Antibody Fv mutants against a Nif11 domain-containing protein from Desulfovibrionaceae

Target sequence, whose residues carry no prefix below: MNAASMREAVKAFYDDLSREPRLRAAFEALDPSRGRTAWLRDVVGLGREFGHVFDERTFAAVSEELAGGAKPARPWWRFW

Starting Fv, with heavy (H:) and light (L:) chains each numbered sequentially: VH: EVQLVESGGGLVQPGGSLRLSCAASGFSIKYVTIHWVRQAPGKGLEWVAAINGLFGKTYYADSVKGRFTISADTSKNTAYLQMNSLRAEDTAVYYCSRSTWFLPLDVWGQGTLVTVSS VL: DIQMTQSPSSLSASVGDRVTITCRASQDISYLLAWYQQKPGKAPKLLIYSADELESGVPSRFSGSRSGTDFTLTISSLQPEDFATYYCQQGYSYPRTFGQGTKVEIK

Structure prediction before any mutation:
């Protein structure tokens, strides 16, 4: 799986989040207070479960881009 | 280029209503959470309400529950705060701001003043 | 609701001073604490997120730390542009809550 394919998988994951109640419920059940790395890992695992293959770095980069960032990515390992 | 602009503030009598708008540019509000934060004259910041753009889920401070409604129109890239049954203690500058999965309130508007007075 | 108790409420300092502001959460909030700076007549500006991460463009004289439910904002050498009011805010649960603010004034 190359970076371009993973970027498309993140976008498809966001589309599914907005339309699929089971995926939304599972995503909302994730616990961000466990730490940024654990949360990102959980997101990646959930994506795979619903047919979307991407890594933590690609998810963070696409998410920043969708929130208006075309700027250099922040260090993703220290996310909120 | 990432910007939030509030509008709709003004003078209103107690018991009245007002709708604030928060227009976003440079990003889609679908991928962020929009917050309203207010500041009474000479006072600190008070969080008021939030809406998650992706899910449409809303959250309110207890002081405004049942009186205020936050909403979002992704086609207009604008969030709204409908304020009903206004009281003197609602007098404040109202800011809209956003959070992402990775950042808390990282972009703020310049605020719109709401004055509730007889 | 999670109460954020910020101290001191105000302080006077000179340019070059080391300034420390504290914020205590009424329960565990993990690392989910932000610091904002606000100047008169302006919107707040994000300084620190995740307790100790500097927002883009924030000078390195600002730093944050956490010990349990106690959080600290430090300005290592106060500059003229740092005279402002500072707020902490928890991002752990809804409703979001702010500390009461700390006004940093010129001595």
């Amino acid at each position: 799986m190359n970076a371009a394919s993973m970027r498309e998988a993140v976008k498809a994951f966001y589309d599914d989040l907005s339309r699929e109640p089971r995926l939304r419920a599972a995503f909302e059940a994730l616990d961000p207070s466990r730490g940024r790395t654990a949360w990102l890992r959980d997101v990646v695992g959930l994506g795979r479960e619903f047919g979307h293959v991407f890594d933590e770095r690609t998810f963070a980069a696409v998410s920043e881009e969708l929130a208006g960032g075309a700027k250099p990515a922040r260090p993703w390992w220290r996310f909120w | 280029e990432v910007q939030l602009v509030e509008s709709g503030g003004g003078l209103v009598q107690p018991g009245g209503s007002l709708r604030l708008s928060c227009a976003a540019s440079g990003f889609s509000i679908k991928y962020v959470t929009i917050h309203w934060v207010r500041q009474a004259p000479g006072k600190g910041l008070e969080w008021v309400a939030a809406i998650n753009g992706l899910f449409g889920k809303t959250y309110y401070a207890d002081s405004v529950k049942g009186r205020f409604t936050i909403s979002a129109d992704t086609s207009k890239n604008t969030a709204y705060l409908q304020m009903n049954s206004l009281r003197a203690e609602d007098t404040a500058v109202y800011y809209c701001s956003r959070s992402t999965w990775f950042l808390p309130l990282d972009v703020w508007g310049q605020g719109t003043l709401v004055t509730v007075s007889s | 609701d999670i109460q954020m108790t910020q101290s001191p409420s105000s302080l006077s300092a000179s340019v070059g001073d080391r300034v420390t502001i504290t914020c205590r959460a009424s329960q565990d909030i993990s690392y989910l604490l932000a610091w904002y700076q606000q100047k008169p007549g302006k919107a707040p500006k994000l300084l620190i997120y995740s307790a100790d991460e500097l927002e883009s463009g924030v000078p390195s004289r600002f730093s944050g730390s956490r010990s349990g439910t106690d959080f600290t904002l430090t300005i290592s050498s106060l500059q003229p542009e740092d005279f402002a009011t500072y707020y902490c805010q928890q991002g752990y649960s809804y409703p979001r809550t702010f500390g009461q603010g700390t006004k940093v004034e010129i001595k």

All structures and binding outcomes here are computational predictions, and none has been measured experimentally.

Mutant 1. H:Leu54→Ile + L:Tyr92→Glu. In the starting design, H:Leu54 of CDR-H2 rests against target Tyr14 and Leu17, while L:Tyr92 of CDR-L3 touches Ser33. The pair is a large predicted loss. No reliable complex emerges, so the cost cannot be traced to either the altered branching or the added negative charge.

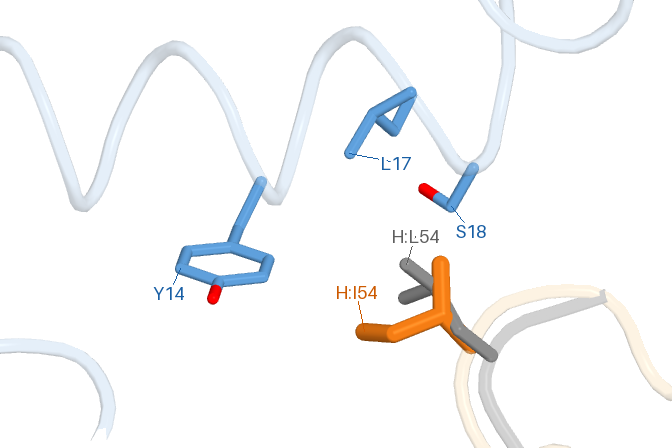
H:Leu54→Ile near target Tyr14, Leu17 and Ser18, with the old side chain gray, the new one orange and target residues blue. Dashes in these pictures mark polar contacts in a single prediction; the discussion ignores those that don't recur across predictions.

Mutant 2. H:Pro104→Asn + L:Leu32→Lys. H:Pro104 in CDR-H3 has no consistent target contact, and L:Leu32 in CDR-L1 lies against Ser33. The mutant ranks far lower, and its placement on the target is uncertain. Removing proline may loosen the loop, or lysine may fit poorly in a nonpolar residue's place.

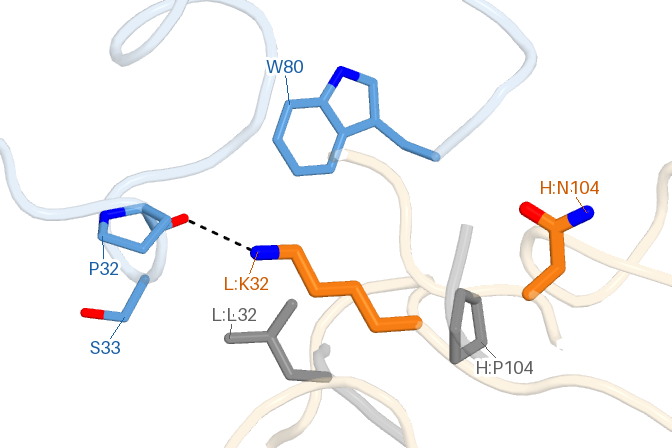
L:Leu32→Lys and H:Pro104→Asn, shown with target Pro32, Ser33 and Trp80.

Mutant 3. H:Phe55→Gln + H:Phe102→Ile. H:Phe55 in CDR-H2 contacts Leu17, Arg24, Phe27 and Glu28, with a backbone hydrogen bond to Arg24. H:Phe102 in CDR-H3 sits against Trp39, Leu40, Phe59 and Ala60. These mutations are expected to hurt badly. There is no dependable structure to inspect, but removing two rings plausibly sacrifices much of the hydrophobic interface.

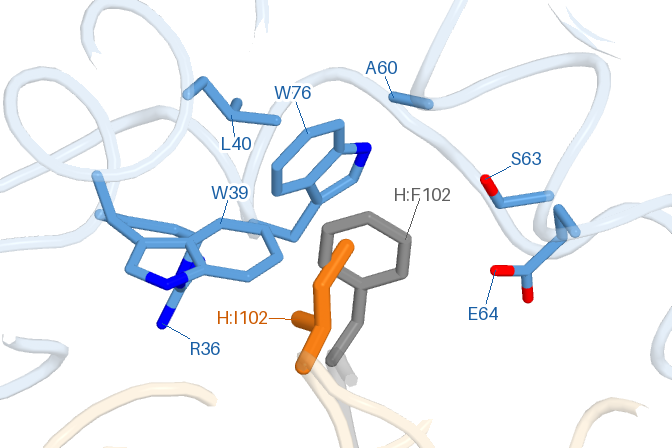
H:Phe102→Ile among target Arg36, Trp39, Leu40, Ala60 and their neighbors.

Mutant 4. H:Phe102→Tyr + L:Ser56→Phe. H:Phe102 occupies the nonpolar patch around Trp39, whereas L:Ser56 in CDR-L2 has no regular partner. The mutant underperforms in silico. H:Tyr102 leaves the patch for Glu64, and L:Phe56 reaches Lys71 and Pro72. The hydroxyl may be hard to bury, with the new light-chain contacts failing to compensate.

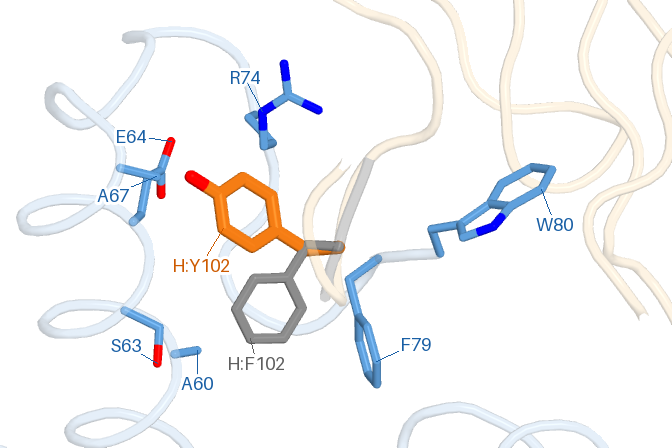
H:Phe102→Tyr with target Ala60, Ser63, Glu64 and nearby residues.

Mutant 5. H:Phe27→Arg + H:Phe55→Tyr. H:Phe27 in CDR-H1 touches Ala67, and H:Phe55 spans Leu17, Arg24, Phe27 and Glu28. The combination is predicted to boost binding and becomes the working design. H:Arg27 hydrogen-bonds to the Glu65 backbone and touches Ala67 and Gly68. H:Tyr55 keeps most of the ring contacts and hydrogen-bonds to Glu28, which also gains a salt bridge from H:Lys57. Better polar pairing probably contributes, although neither mutation is isolated.

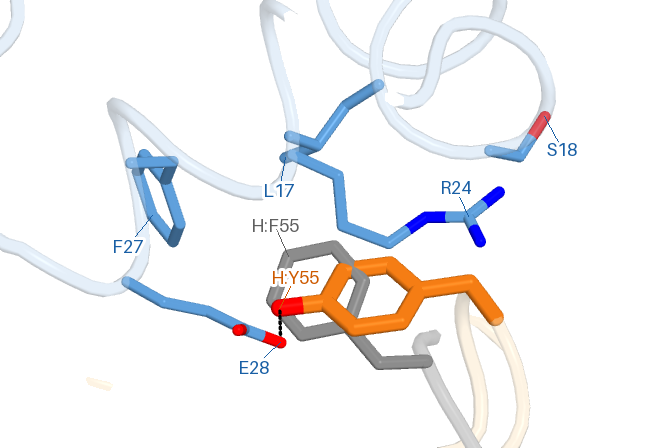
H:Phe55→Tyr beside target Leu17, Arg24, Phe27 and Glu28.

Mutant 6. H:Leu54→Ser + L:Glu53→Tyr. H:Leu54 now covers Tyr14, Leu17 and Ser18, and L:Glu53 in CDR-L2 forms salt bridges with Arg74 and Arg78. The mutant ranks far below the working design. H:Ser54 only grazes the leucine's partners, while L:Tyr53 lies against Arg74, Pro75 and Arg78 without a complementary charge. Both polar links to Glu28 also disappear. Weaker packing and lost charge pairing are likely causes.

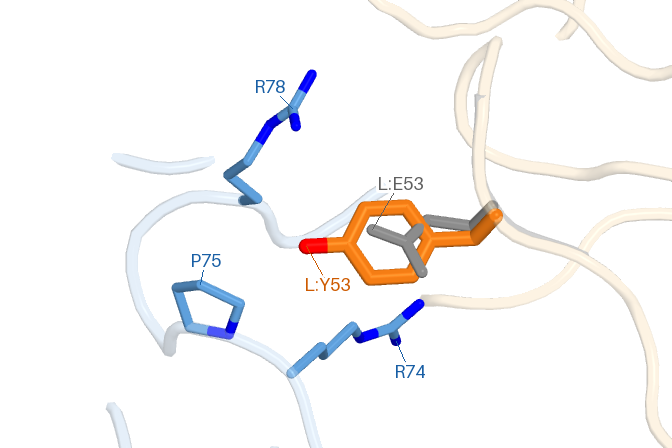
L:Glu53→Tyr near target Arg74, Pro75 and Arg78, with the old binder superimposed on the new pose.

Mutant 7. H:Arg98→Lys + L:Tyr92→Lys. H:Arg98, at the base of CDR-H3, hydrogen-bonds to the Ala67 backbone, and L:Tyr92 leans on Ser33. The result is a predicted gain, and both lysines enter the working design. The Fv repositions, with H:Lys98 bonding to the Gly68 backbone and L:Lys92 to Ser33. H:Trp101 trades target Phe27 for Ala60 and Ser63. The benefit may come from the added hydrogen bond or from the overall reseating.

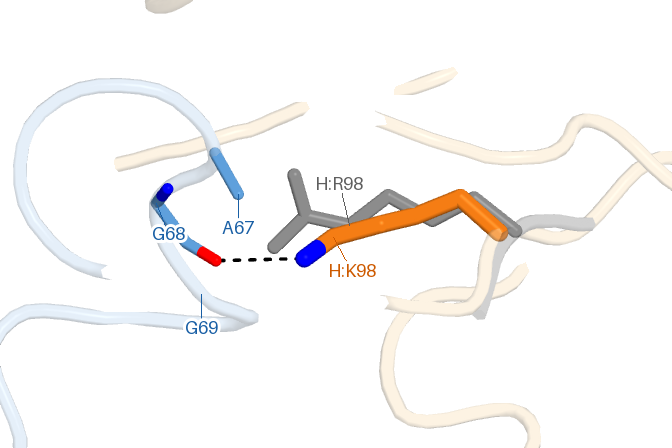
H:Arg98→Lys beside target Ala67, Gly68 and Gly69.

Mutant 8. H:Tyr31→Ile + H:Leu54→Tyr. H:Tyr31 in CDR-H1 contacts Tyr14 and Leu66, and H:Leu54 meets Tyr14, Leu17 and Ser18. The mutant underperforms severely in silico. H:Ile31 keeps both partners and adds Ala67, while H:Tyr54 retains only Leu17 and reaches target Phe27. The larger ring may fit the leucine's site poorly, though losing the ring at H:31 could also matter.

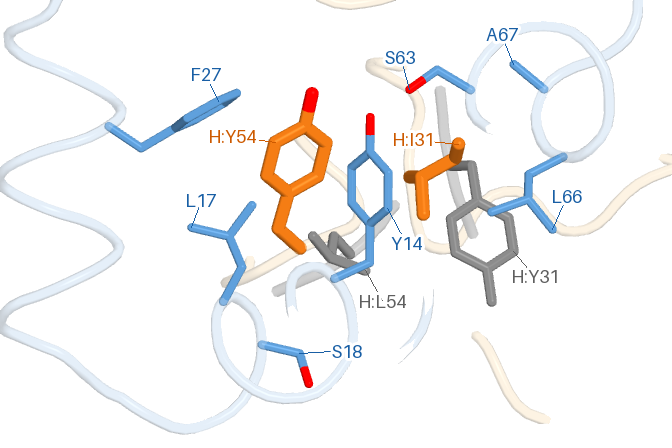
H:Tyr31→Ile and H:Leu54→Tyr with target Tyr14, Leu17, Phe27, Leu66 and Ala67.

Mutant 9. H:Tyr55→Trp + H:Lys98→Ser. H:Tyr55 lies along Arg24 and hydrogen-bonds to Glu28, while H:Lys98 bonds to the Gly68 backbone. The changes are expected to hurt. H:Trp55 adds Leu17 but loses the Glu28 bond, and H:Ser98 has no lasting contact, probably being too short. The Fv also moves, breaking the salt bridge between H:Lys30 and Asp15. Extra ring area apparently cannot offset these polar losses.

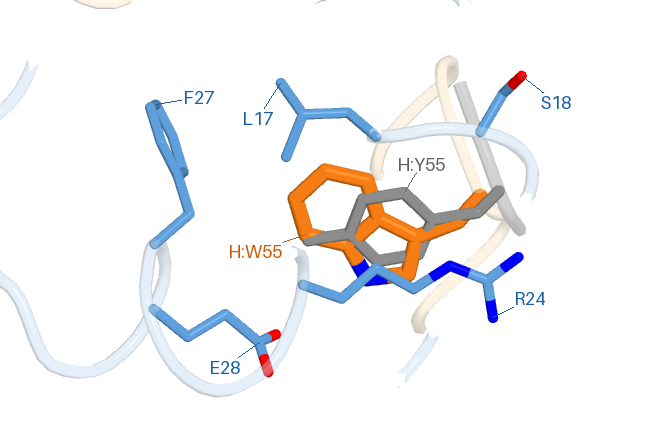
H:Tyr55→Trp next to target Leu17, Arg24 and Glu28.

Mutant 10. H:Leu54→Phe + L:Tyr31→Pro. H:Leu54 sits on Tyr14, Leu17 and Ser18. L:Tyr31 in CDR-L1 hydrogen-bonds to the backbones of Pro32 and Arg36 and touches Pro32, Ser33 and Gly35. Together the mutations are predicted to diminish binding sharply. H:Phe54 loses Ser18, and L:Pro31 keeps only Ser33. A poor fit at H:54 or a proline-distorted light-chain loop could be responsible.

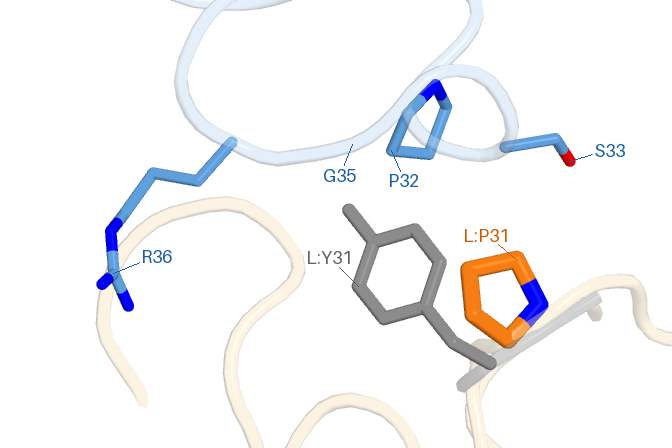
L:Tyr31→Pro facing target Pro32, Ser33, Gly35 and Arg36.

Mutant 11. H:Tyr55→Asp + H:Lys57→His. Both CDR-H2 residues engage Glu28, the tyrosine by a hydrogen bond and the lysine by a salt bridge. A large predicted loss follows, with no trustworthy binding geometry. Aspartate would put a negative charge near Glu28 just as the mostly neutral histidine removes a positive one, making repulsion a plausible explanation.

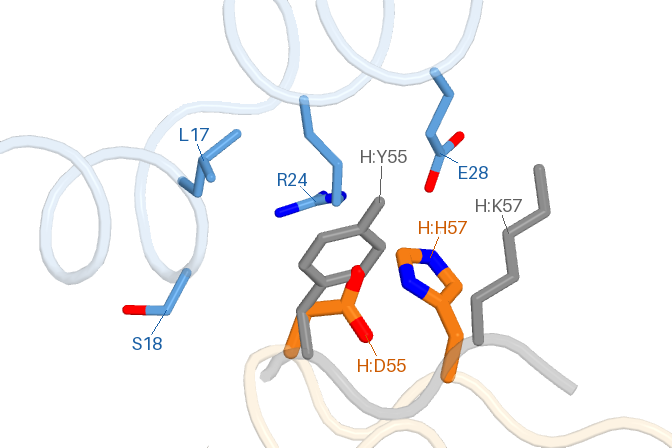
H:Tyr55→Asp and H:Lys57→His near target Arg24 and Glu28.

Mutant 12. H:Tyr55→Phe + H:Trp101→Phe. H:Tyr55 bonds to Glu28. H:Trp101 in CDR-H3 hydrogen-bonds to Tyr14 and nestles against Trp39, Leu40, Phe59, Ala60 and Ser63. The mutant ranks much lower. H:Phe55 regains its starting packing, and H:Phe101 touches Tyr14, Phe27, Trp39 and Phe59, but neither ring can donate a hydrogen bond. This site seems to reward aromatics with a donor, and perhaps tryptophan's greater size.

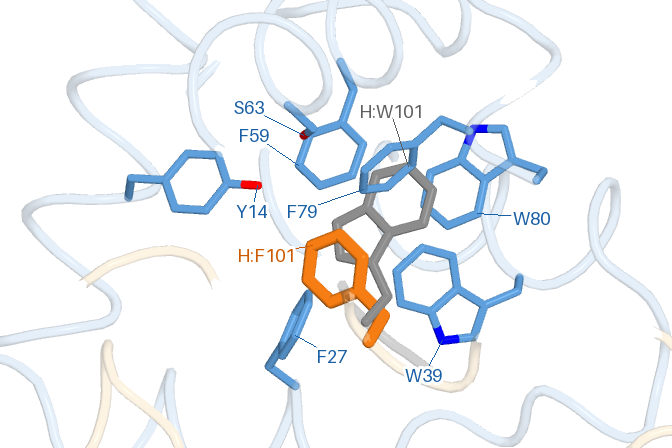
H:Trp101→Phe among target Tyr14, Phe27, Trp39 and Phe59.

Mutant 13. H:Arg27→Phe + L:Tyr49→Ile. H:Arg27 bonds to the Glu65 backbone and touches Ala67 and Gly68, while the framework residue L:Tyr49 just brushes Arg36. This mutant outperforms the working design in silico and replaces it. The restored H:Phe27 contacts only Ala67, L:Ile49 grazes Arg36 and Trp76, and H:Lys98 switches its backbone bond from Gly68 to Ala67. These contacts do not explain the gain, but arginine at H:27 appears dispensable.

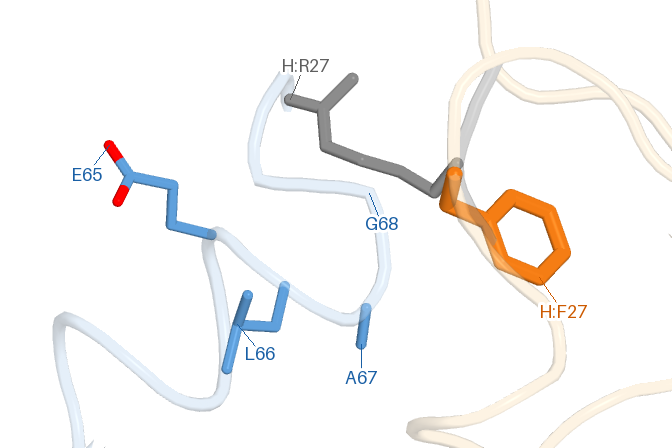
H:Arg27→Phe alongside target Glu65, Leu66, Ala67 and Gly68.

Mutant 14. H:Leu103→Phe + L:Tyr31→Leu. H:Leu103 in CDR-H3 rests on Trp76, while L:Tyr31 bonds to the Pro32 and Arg36 backbones and touches Ser33 and Gly35. The pair is expected to hurt considerably. H:Phe103 meets Arg36 instead of Trp76, L:Leu31 has no stable partner, and H:Trp101 loses Ala60. The bulkier ring may disturb CDR-H3 packing, though the two effects cannot be separated.

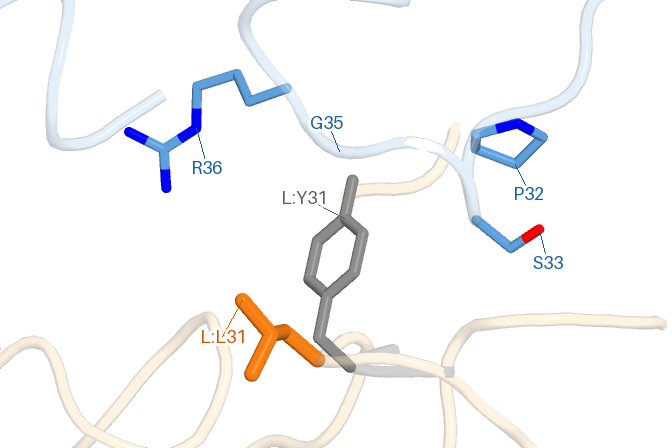
L:Tyr31→Leu opposite target Pro32, Ser33, Gly35 and Arg36.

Mutant 15. H:Phe102→Val + H:Leu103→Ile. In the working design, H:Phe102 contacts Pro32, Arg36 and Trp39, and H:Leu103 contacts Trp76. The mutant falls far lower in the ranking. H:Val102 touches only Trp76, and H:Ile103 makes glancing contact with Glu64 and Trp76. Valine probably lacks the ring's reach, and adjacent β-branched residues may reshape the loop.

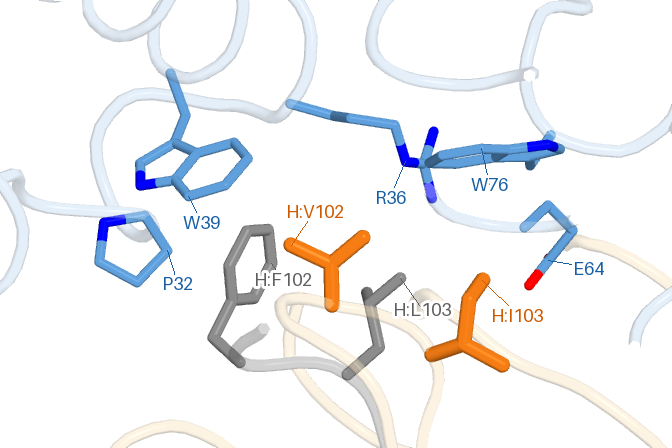
H:Phe102→Val and H:Leu103→Ile with target Pro32, Arg36, Trp39, Glu64 and Trp76.

Mutant 16. L:Ser30→Phe + L:Tyr31→Asp. In CDR-L1, L:Ser30 hydrogen-bonds to the Ser33 backbone, and L:Tyr31 to those of Pro32 and Arg36. Predicted binding is essentially unchanged, and the working design stays. L:Phe30 lies against Ser33 without the bond, while L:Asp31 has no persistent contact. The contacts leave this tolerance unexplained, but it suggests that losing L:Tyr31 need not account for the losses in mutants 10 and 14.

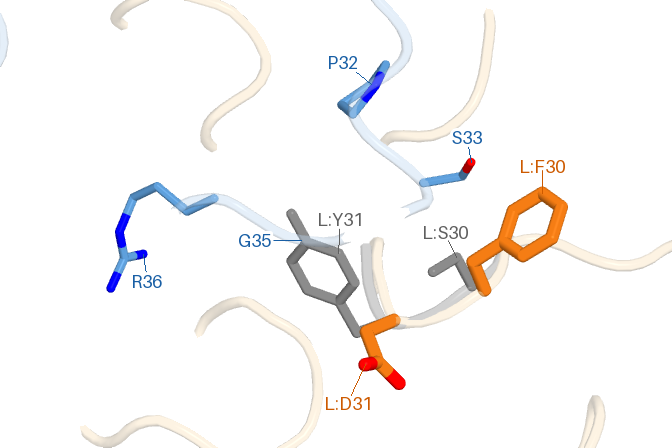
L:Ser30→Phe and L:Tyr31→Asp near target Pro32, Ser33, Gly35 and Arg36.

Mutant 17. H:Phe27→Ser + H:Tyr31→Ser. H:Phe27 touches Ala67, and H:Tyr31 spans Tyr14 and Leu66. The mutations are predicted to diminish binding greatly. H:Ser27 and H:Ser31 hydrogen-bond to the backbones of Ala67 and Leu66, respectively, but H:31 loses Tyr14 and H:Lys98 loses its Ala67 bond. Small polar residues apparently cannot replace the packing of both large side chains.

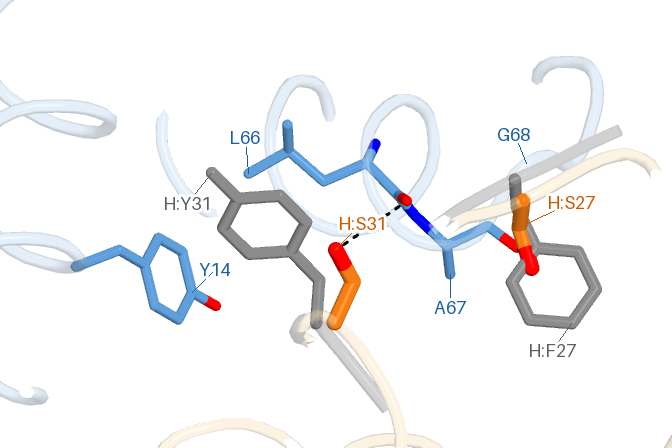
H:Phe27→Ser and H:Tyr31→Ser with target Tyr14, Leu66, Ala67 and Gly68.

The best design is mutant 13, which ranks far higher than the start and has a confidently predicted interface. It carries H:Phe55→Tyr + H:Arg98→Lys + L:Tyr49→Ile + L:Tyr92→Lys.

Final sequence: VH: EVQLVESGGGLVQPGGSLRLSCAASGFSIKYVTIHWVRQAPGKGLEWVAAINGLYGKTYYADSVKGRFTISADTSKNTAYLQMNSLRAEDTAVYYCSKSTWFLPLDVWGQGTLVTVSS VL: DIQMTQSPSSLSASVGDRVTITCRASQDISYLLAWYQQKPGKAPKLLIISADELESGVPSRFSGSRSGTDFTLTISSLQPEDFATYYCQQGKSYPRTFGQGTKVEIK

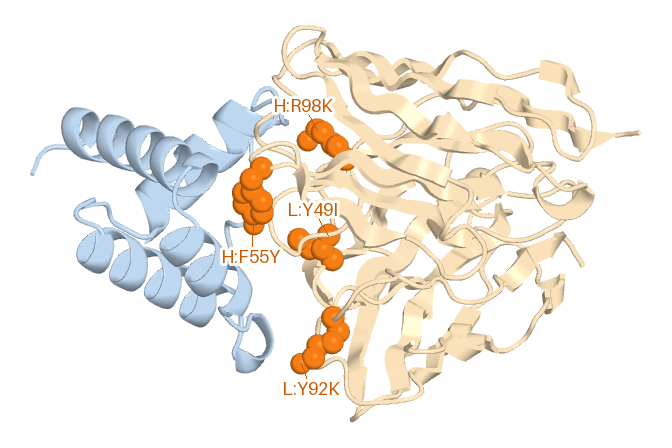
The final complex, with the target pale blue, the binder pale orange and side chains that differ from the start as orange spheres.

The predictions favor a hydrophobic center with well-matched polar partners around it, although paired mutations leave each position's share uncertain. CDR-H3 supplies the center: H:Trp101 bonds to Tyr14 and covers the Trp39, Leu40 and Phe59 patch, H:Phe102 meets Pro32, Arg36 and Trp39, and H:Leu103 reaches Trp76. Leucine is preferred at H:54 beside Leu17, and tyrosine at H:31 against Tyr14 and Leu66.

At the edges, the models favor H:Tyr55 and H:Lys57 facing Glu28, a long donor at H:98 for the backbone around Ala67, and lysine at L:92 near Ser33. H:Lys30 pairs with Asp15, and L:Glu53 with Arg36. L:30 and L:31 appear more negotiable. The changes to avoid, on these predictions, are smaller rings or aliphatic replacements at H:101 and H:102, substitutions at H:54, negative charge near Glu28, and trading both large CDR-H1 side chains for serine.